Interviewer: The surface this binder covers on Oxalobacter glutamate racemase is made of several helices and neighbouring loops, with leucines scattered among charged side chains. The target sequence is: MNHTERPIGIFDSGIGGLSVLRHIREQLPDENLRYFADSGFAPYGEKPEELVIRRSMEIAHCLFSYDCKALVVACNTATAAAVHLLREKHPNIPIVGIEPGLKPAAAITRSKTVGVMATERTLQSSKFRKLHELLSRETGVRFIMQACPGLADLVEKNERHSAHAAALVRRYTLPLLEQNADTIVLGCTHYPFLQGAIENTLSESATETVNIIDTAIPVTRQLIRLLDQYNLKQTTATPESGVHALTTGDAGLLADQFEQLLHIRPDITPMKREFLPDSPERKT

The starting design is an 87-residue minibinder: MTEEERELERMAYELIRELQEEFGLTREEIREIAAEATGQDSFYDLIRIKLRQKGSNSNPDRLFRQLGDNAEDVFFMVHFIFEFYER

A model of the two together, with the target as the first chain:
Amino acid sequence: MNHTERPIGIFDSGIGGLSVLRHIREQLPDENLRYFADSGFAPYGEKPEELVIRRSMEIAHCLFSYDCKALVVACNTATAAAVHLLREKHPNIPIVGIEPGLKPAAAITRSKTVGVMATERTLQSSKFRKLHELLSRETGVRFIMQACPGLADLVEKNERHSAHAAALVRRYTLPLLEQNADTIVLGCTHYPFLQGAIENTLSESATETVNIIDTAIPVTRQLIRLLDQYNLKQTTATPESGVHALTTGDAGLLADQFEQLLHIRPDITPMKREFLPDSPERKT
Amino acid sequence: MTEEERELERMAYELIRELQEEFGLTREEIREIAAEATGQDSFYDLIRIKLRQKGSNSNPDRLFRQLGDNAEDVFFMVHFIFEFYER
Repeated sequence: MNHTERPIGIFDSGIGGLSVLRHIREQLPDENLRYFADSGFAPYGEKPEELVIRRSMEIAHCLFSYDCKALVVACNTATAAAVHLLREKHPNIPIVGIEPGLKPAAAITRSKTVGVMATERTLQSSKFRKLHELLSRETGVRFIMQACPGLADLVEKNERHSAHAAALVRRYTLPLLEQNADTIVLGCTHYPFLQGAIENTLSESATETVNIIDTAIPVTRQLIRLLDQYNLKQTTATPESGVHALTTGDAGLLADQFEQLLHIRPDITPMKREFLPDSPERKT
Repeated sequence: MTEEERELERMAYELIRELQEEFGLTREEIREIAAEATGQDSFYDLIRIKLRQKGSNSNPDRLFRQLGDNAEDVFFMVHFIFEFYER
């Protein structure tokens, strides 16, 4: 098999990773993309770290059985828990994870005020608090943390265009503008699917351009660098070019989500949960 | 500066030293990589790319695993060392 024709594996706990997949598709349209949604086991942010590691390792094993040439961990929780273990086990394969986006935001802000839209769990994490406090002290940038309860659920339910979604987006975006944020970090992979509603709020209320940082962009840029360096980048369409998905959840639901969010209808392979166990023992 | 921040600083200087001594990167190469990186994952990847460009098969994964939960904080401290402390 030609090395450049081999798939790129991408996985997430659910559908947030579709925002990463979308950006990769846009920048690398000739690649064979294998997306694994572990929706039957989601969400990872509520699971013990050891369990997230085990699921990540098993999903990666599954993706490598398709001879994947690279792996994208499109899940912040799985990146934090497992990316270094995955690299150790697969040292000759490029493996890319999600980054928090705070350094790029600090570099481009002119007002020295950056809004961070994230889940309550992310913002309450002591590691995240320490990180932005350290970065703020050294750069002089003020990071305004905005918890966004309910936004990820709206994307999951295909309600991102609803009046309720618009109202919540305004509720979470306007306080950032009122505090002079000129840069907003989308700190959850679901939130790029709400970017239209965010931009509508900005166009109505902002007096200057507000930068939106989508963490899928730097992930995609890093994937491209690694593919180039390893001579793995596919630049010519083949019959395998495009998206093929796997899920431990409802394949019909994932098909609907692909249609609504990415406007494609990929082949979707349902995976049994026993293939990727969520417990080491089963009792009858 | 807190005691936790002093420890992060020590860890960052040790990481820089180990990349120089064990992996043969120059301090300027590490500075350029840290300036380009957007977080600890891209920092790790750019180091791997630089090592391959220099003809090395060495893998710094052990150094980054040793950082544990501090990996992102230590990366930002490396960035601060080059951008603000040694500028």

How should we read the comparisons?

Designer: Every structure and every change in binding is a prediction, and none is a measurement. Each candidate makes a substitution in the binder and is compared with the parent sequence, the best design so far.

Interviewer: With T38Y, would you call the result a stronger or weaker binder?

Designer: Much weaker, by prediction. T38 sits in a binder loop, hydrogen-bonding to the target's E99 and resting against its P104. With tyrosine, the binder cannot be placed reliably. The ring may be too large for that space, so the parent sequence keeps threonine.

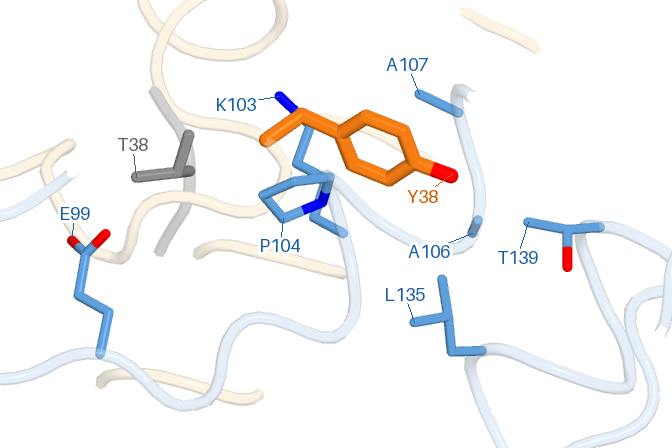
T38Y overlaid on the parent sequence's pose near target E99, K103 and P104, with the old side chain gray, the new one orange and target residues blue. Dashes in these pictures mark polar contacts in a single prediction; the text counts only contacts that most of the models share.

Interviewer: Suppose F80Y is present. Does this become a poorer binder?

Designer: Yes, it is predicted to be poorer. F80, in binder helix 5, lies against target L134, L135 and E138. The candidate has no dependable bound structure, so I can only infer that the added hydroxyl is awkward beside those leucines. F80 stays.

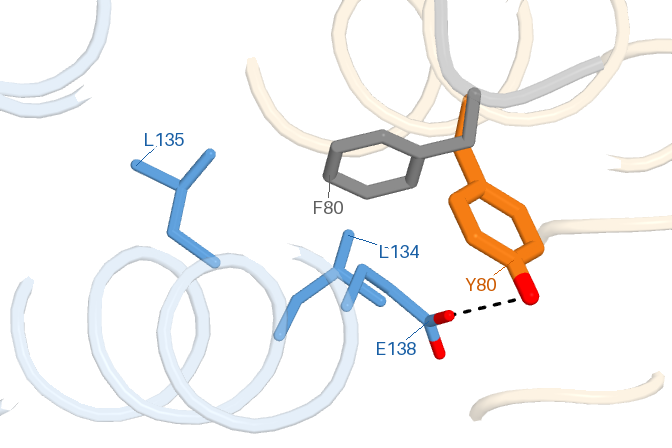
F80Y beside target L134, L135 and E138.

Interviewer: Is E72T favourable or unfavourable for binding?

Designer: Neither; the prediction looks neutral. Glutamate at this helix 5 position touches target P100 and L131, while the shorter threonine reaches only L131. The proline contact seems dispensable, and the parent sequence is unchanged.

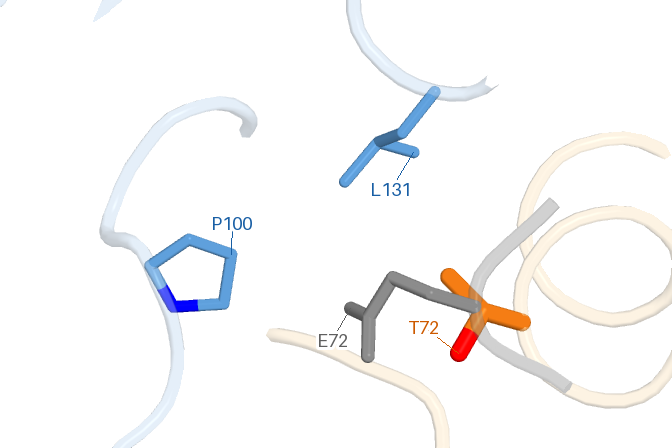
E72T with target P100 and L131.

Interviewer: Would D73L be a step backward?

Designer: No, a predicted step forward. D73, also in helix 5, only grazes target K127, K130, L131 and L134. Leucine settles against the last three, probably because a nonpolar side chain suits the two leucines and the hydrocarbon stem of the lysine. D73L joins the parent sequence.

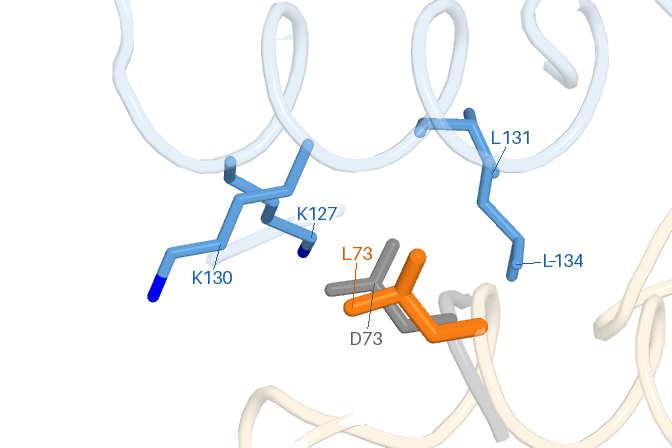
D73L among target K127, K130, L131 and L134.

Interviewer: Does D41L give a stronger or weaker binder?

Designer: A far weaker one, as modelled. D41, in binder helix 3, forms a salt bridge with target R87 and hydrogen-bonds to the backbone of target G97, while its own backbone bonds to target E99. Leucine removes a like charge near E99, but can make neither polar side-chain interaction, which may be why no reliable complex emerges. D41 is retained.

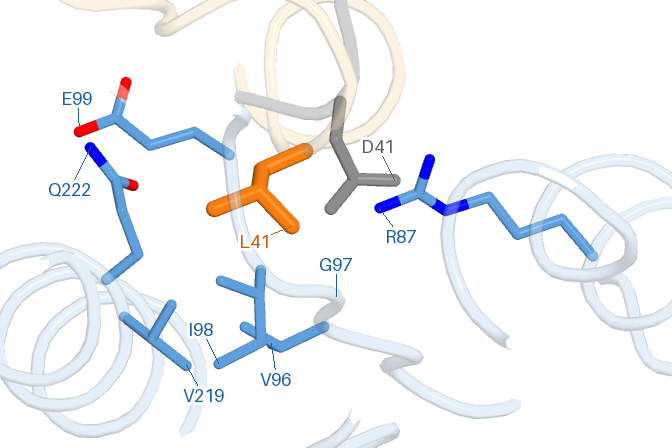
D41L near target R87, G97 and E99.

Interviewer: Suppose the binder carries D45N. Is it poorer?

Designer: No, it is predicted to be far better. D45, in helix 3, pairs with target R87 and lies against target Q222 and L226. Asparagine keeps that packing and trades the salt bridge for a hydrogen bond to the backbone of target I95. Elsewhere, binder R65 loses its packing against target E88.

An amide can donate a hydrogen bond to a backbone carbonyl, which a charged aspartate cannot, and it costs less to bury. Either could explain the gain. D45N is carried forward.

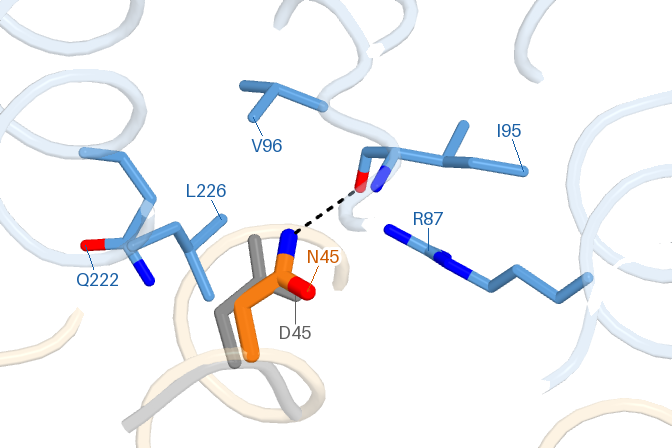
D45N with target R87, I95, Q222 and L226.

Interviewer: Would you class D61A as favourable or unfavourable?

Designer: Favourable, in the prediction. D61, in binder helix 4, touches and hydrogen-bonds to target H84, whereas alanine sits against target R87 and E88. Its neighbours adjust too: binder Q40 gains a hydrogen bond to H84, binder Y44 packs against that histidine, and binder N59 bonds to the backbone of R87. Packing is lost between binder E36 and target R225, and between binder R65 and H84. The small side chain may let this region seat better, and D61A enters the parent sequence.

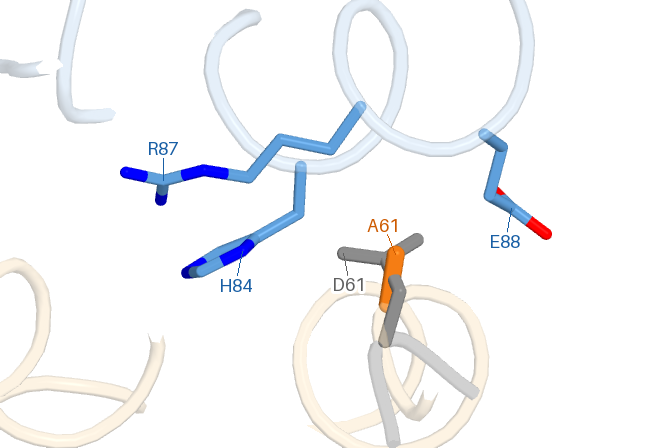
D61A beside target H84, R87 and E88.

Interviewer: Is G39W a step backward for this binder?

Designer: Yes, predicted binding worsens. G39, in a binder loop, bonds through its backbone to target E99. Tryptophan instead leans on target E99 and P100. Binder D41 loses its backbone bond and packing with E99, and binder N70 loses a hydrogen bond to target K127. The bulk appears to disturb a close backbone fit, so glycine remains.

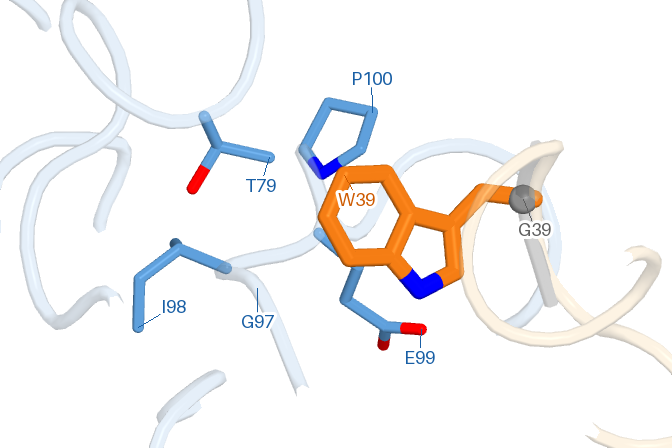
G39W near target G97, E99 and P100.

Interviewer: If F80V is made, is the result stronger or weaker?

Designer: Neither; computed binding is comparable. Valine still meets target L134 and E138 but misses L135, and binder F76 loses contact with target K103. Taken with F80Y, this suggests that the site accepts a smaller nonpolar group more readily than a longer one with a polar tip. The parent sequence keeps F80.

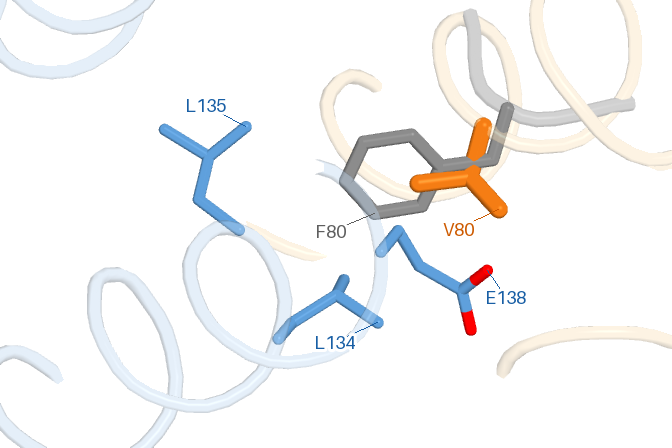
F80V with target L134, L135 and E138.

Interviewer: With D69L present, would binding be poorer?

Designer: No, it is expected to be about as good. This loop aspartate of the binder has a salt bridge to target K127. Leucine gives that up, but touches target E49 and A80 as well as K127. Binder L73 also reaches K127, while binder M77 parts from target L134. The gains and losses may cancel, and the substitution is not adopted.

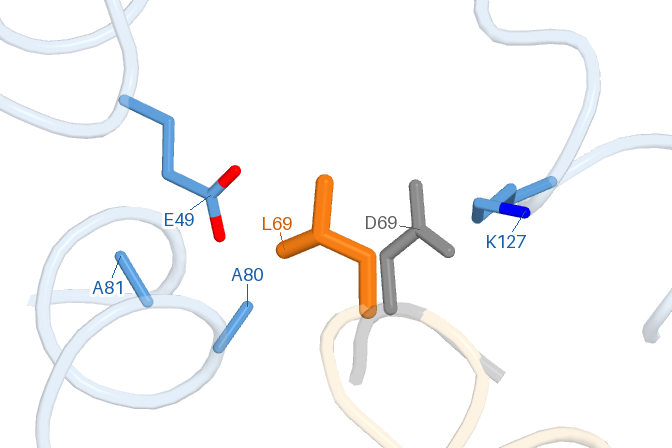
D69L among target E49, A80 and K127.

Interviewer: Is E4S favourable or unfavourable?

Designer: Neither, according to the prediction. E4, in binder helix 1, packs and forms a salt bridge with target K130. Serine makes no consistent contact, and binder N70 loses its bond to target K127. The charge pair may add little because water competes for both partners. E4 stays.

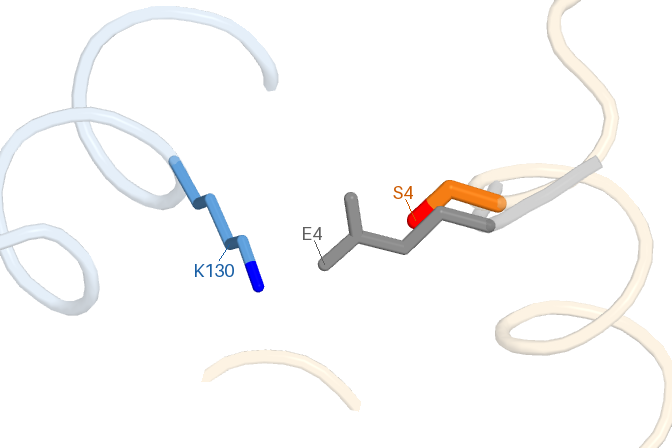
E4S opposite target K130.

Interviewer: Would T38A set the binder back?

Designer: No, the prediction is more like standing still. Alanine keeps the contact with target P104 and drops the hydrogen bond to target E99. Given the tyrosine result, small size seems to matter more here than that bond. The parent sequence retains T38.

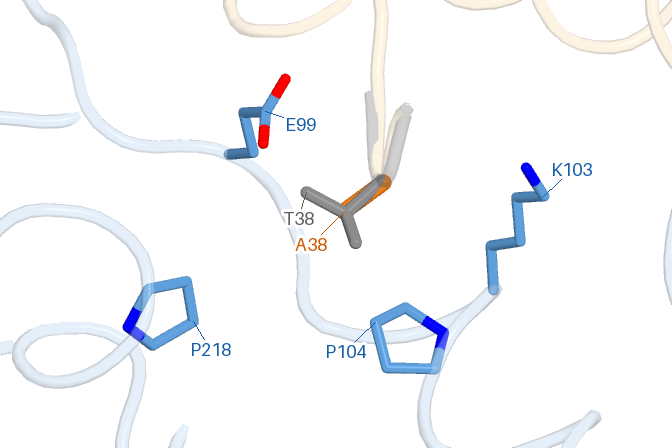
T38A near target E99, K103 and P104.

Interviewer: Would you call the E72D candidate stronger or weaker?

Designer: Neither; modelled binding is much as before. The shorter aspartate leaves target L131 and only brushes target P100, and the bond from binder N70 to target K127 disappears. As with threonine, the glutamate's packing looks nonessential. Nothing is carried forward.

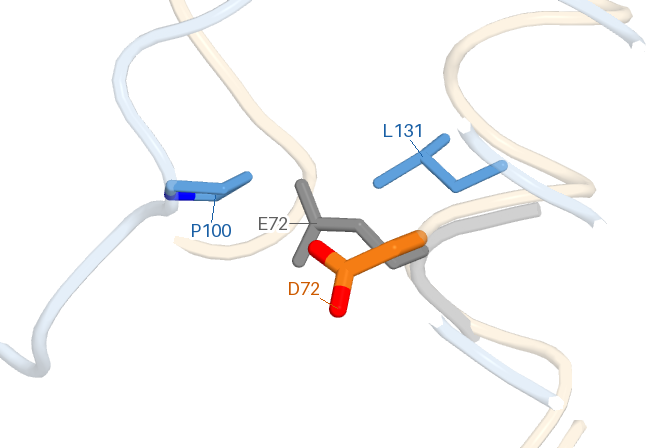
E72D beside target P100 and L131.

Interviewer: Suppose F76M is present. Is the binder poorer for it?

Designer: No, it is predicted to do about as well. F76, in helix 5, contacts target K103, L131 and L135. Methionine, flexible and nonpolar, keeps both leucine contacts, which may be enough, although binder M77 loses touch with target L134. F76 remains.

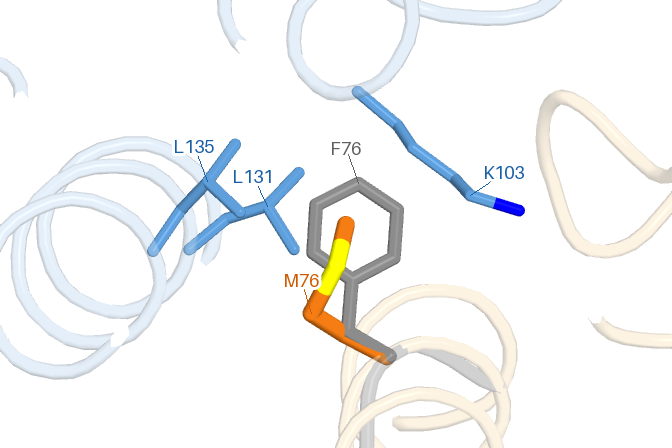
F76M with target K103, L131 and L135.

Interviewer: Is D41A favourable or unfavourable for binding?

Designer: Unfavourable, as computed. Alanine still lies against target G97 and E99, and makes backbone hydrogen bonds to target R87 and E99. However, the salt bridge to R87 and the bond to G97 are gone, and a new bond from binder N45 to R87 apparently does not make up for them. The setback is smaller than with leucine, suggesting that both the carboxylate and a compact shape matter. D41 stays.

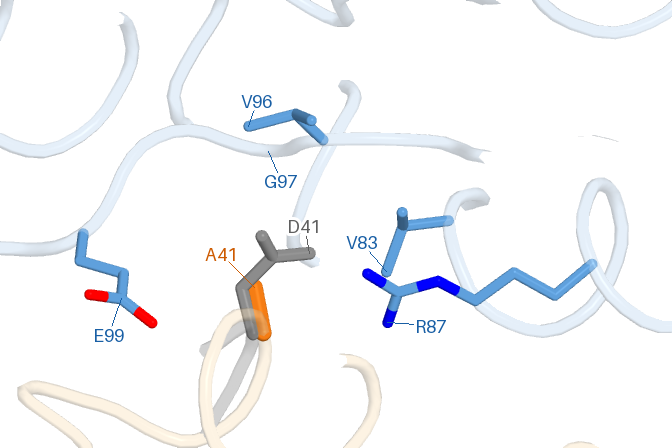
D41A near target R87, G97 and E99.

Interviewer: Would F76D be a step backward?

Designer: No, predicted binding holds about level. Aspartate still touches target L131 and L135, but loses target K103 and brings a like charge near target E138. Binder A35 also loses its backbone bond to K103, and binder E72 and M77 lose their packing with target L131 and L134. These contacts do not explain the neutral outcome. The parent sequence keeps F76.

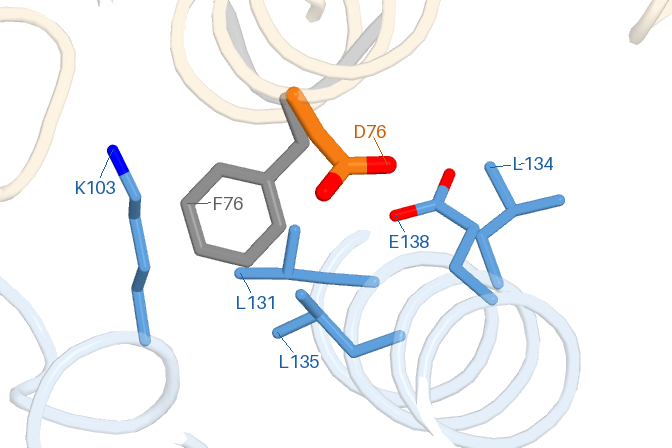
F76D among target K103, L131, L135 and E138.

Interviewer: Which design comes out best overall?

Designer: The one carrying D73L, D45N and D61A. It is predicted to bind far better than the start, and its interface is modelled with confidence. Its sequence is: MTEEERELERMAYELIRELQEEFGLTREEIREIAAEATGQDSFYNLIRIKLRQKGSNSNPARLFRQLGDNAELVFFMVHFIFEFYER

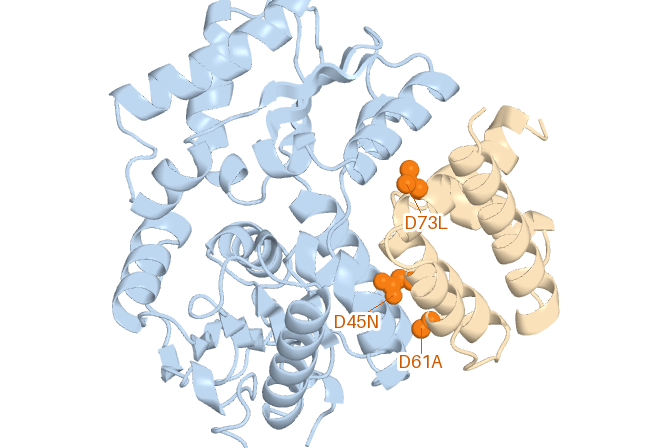
The whole final complex, with the target pale blue, the binder pale orange and the side chains from D45N, D61A and D73L as orange spheres.

Interviewer: What does this target want from a binder?

Designer: The predictions favour a close polar fit along the target loop from I95 to E99 and the nearby R87. On the binder, that means aspartate at 41, a neutral amide at 45, glycine at 39 and a small residue at 38. They also favour alanine at 61, against target R87 and E88, and leucine at 73, against target K130 and L131.

Binder position 80 does comparably with phenylalanine or valine, while 4, 69, 72 and 76 tolerate the substitutions tried, without gaining from them. The predictions argue against large rings at 38 or 39, tyrosine at 80, and trading the carboxylate at 41 for a nonpolar side chain.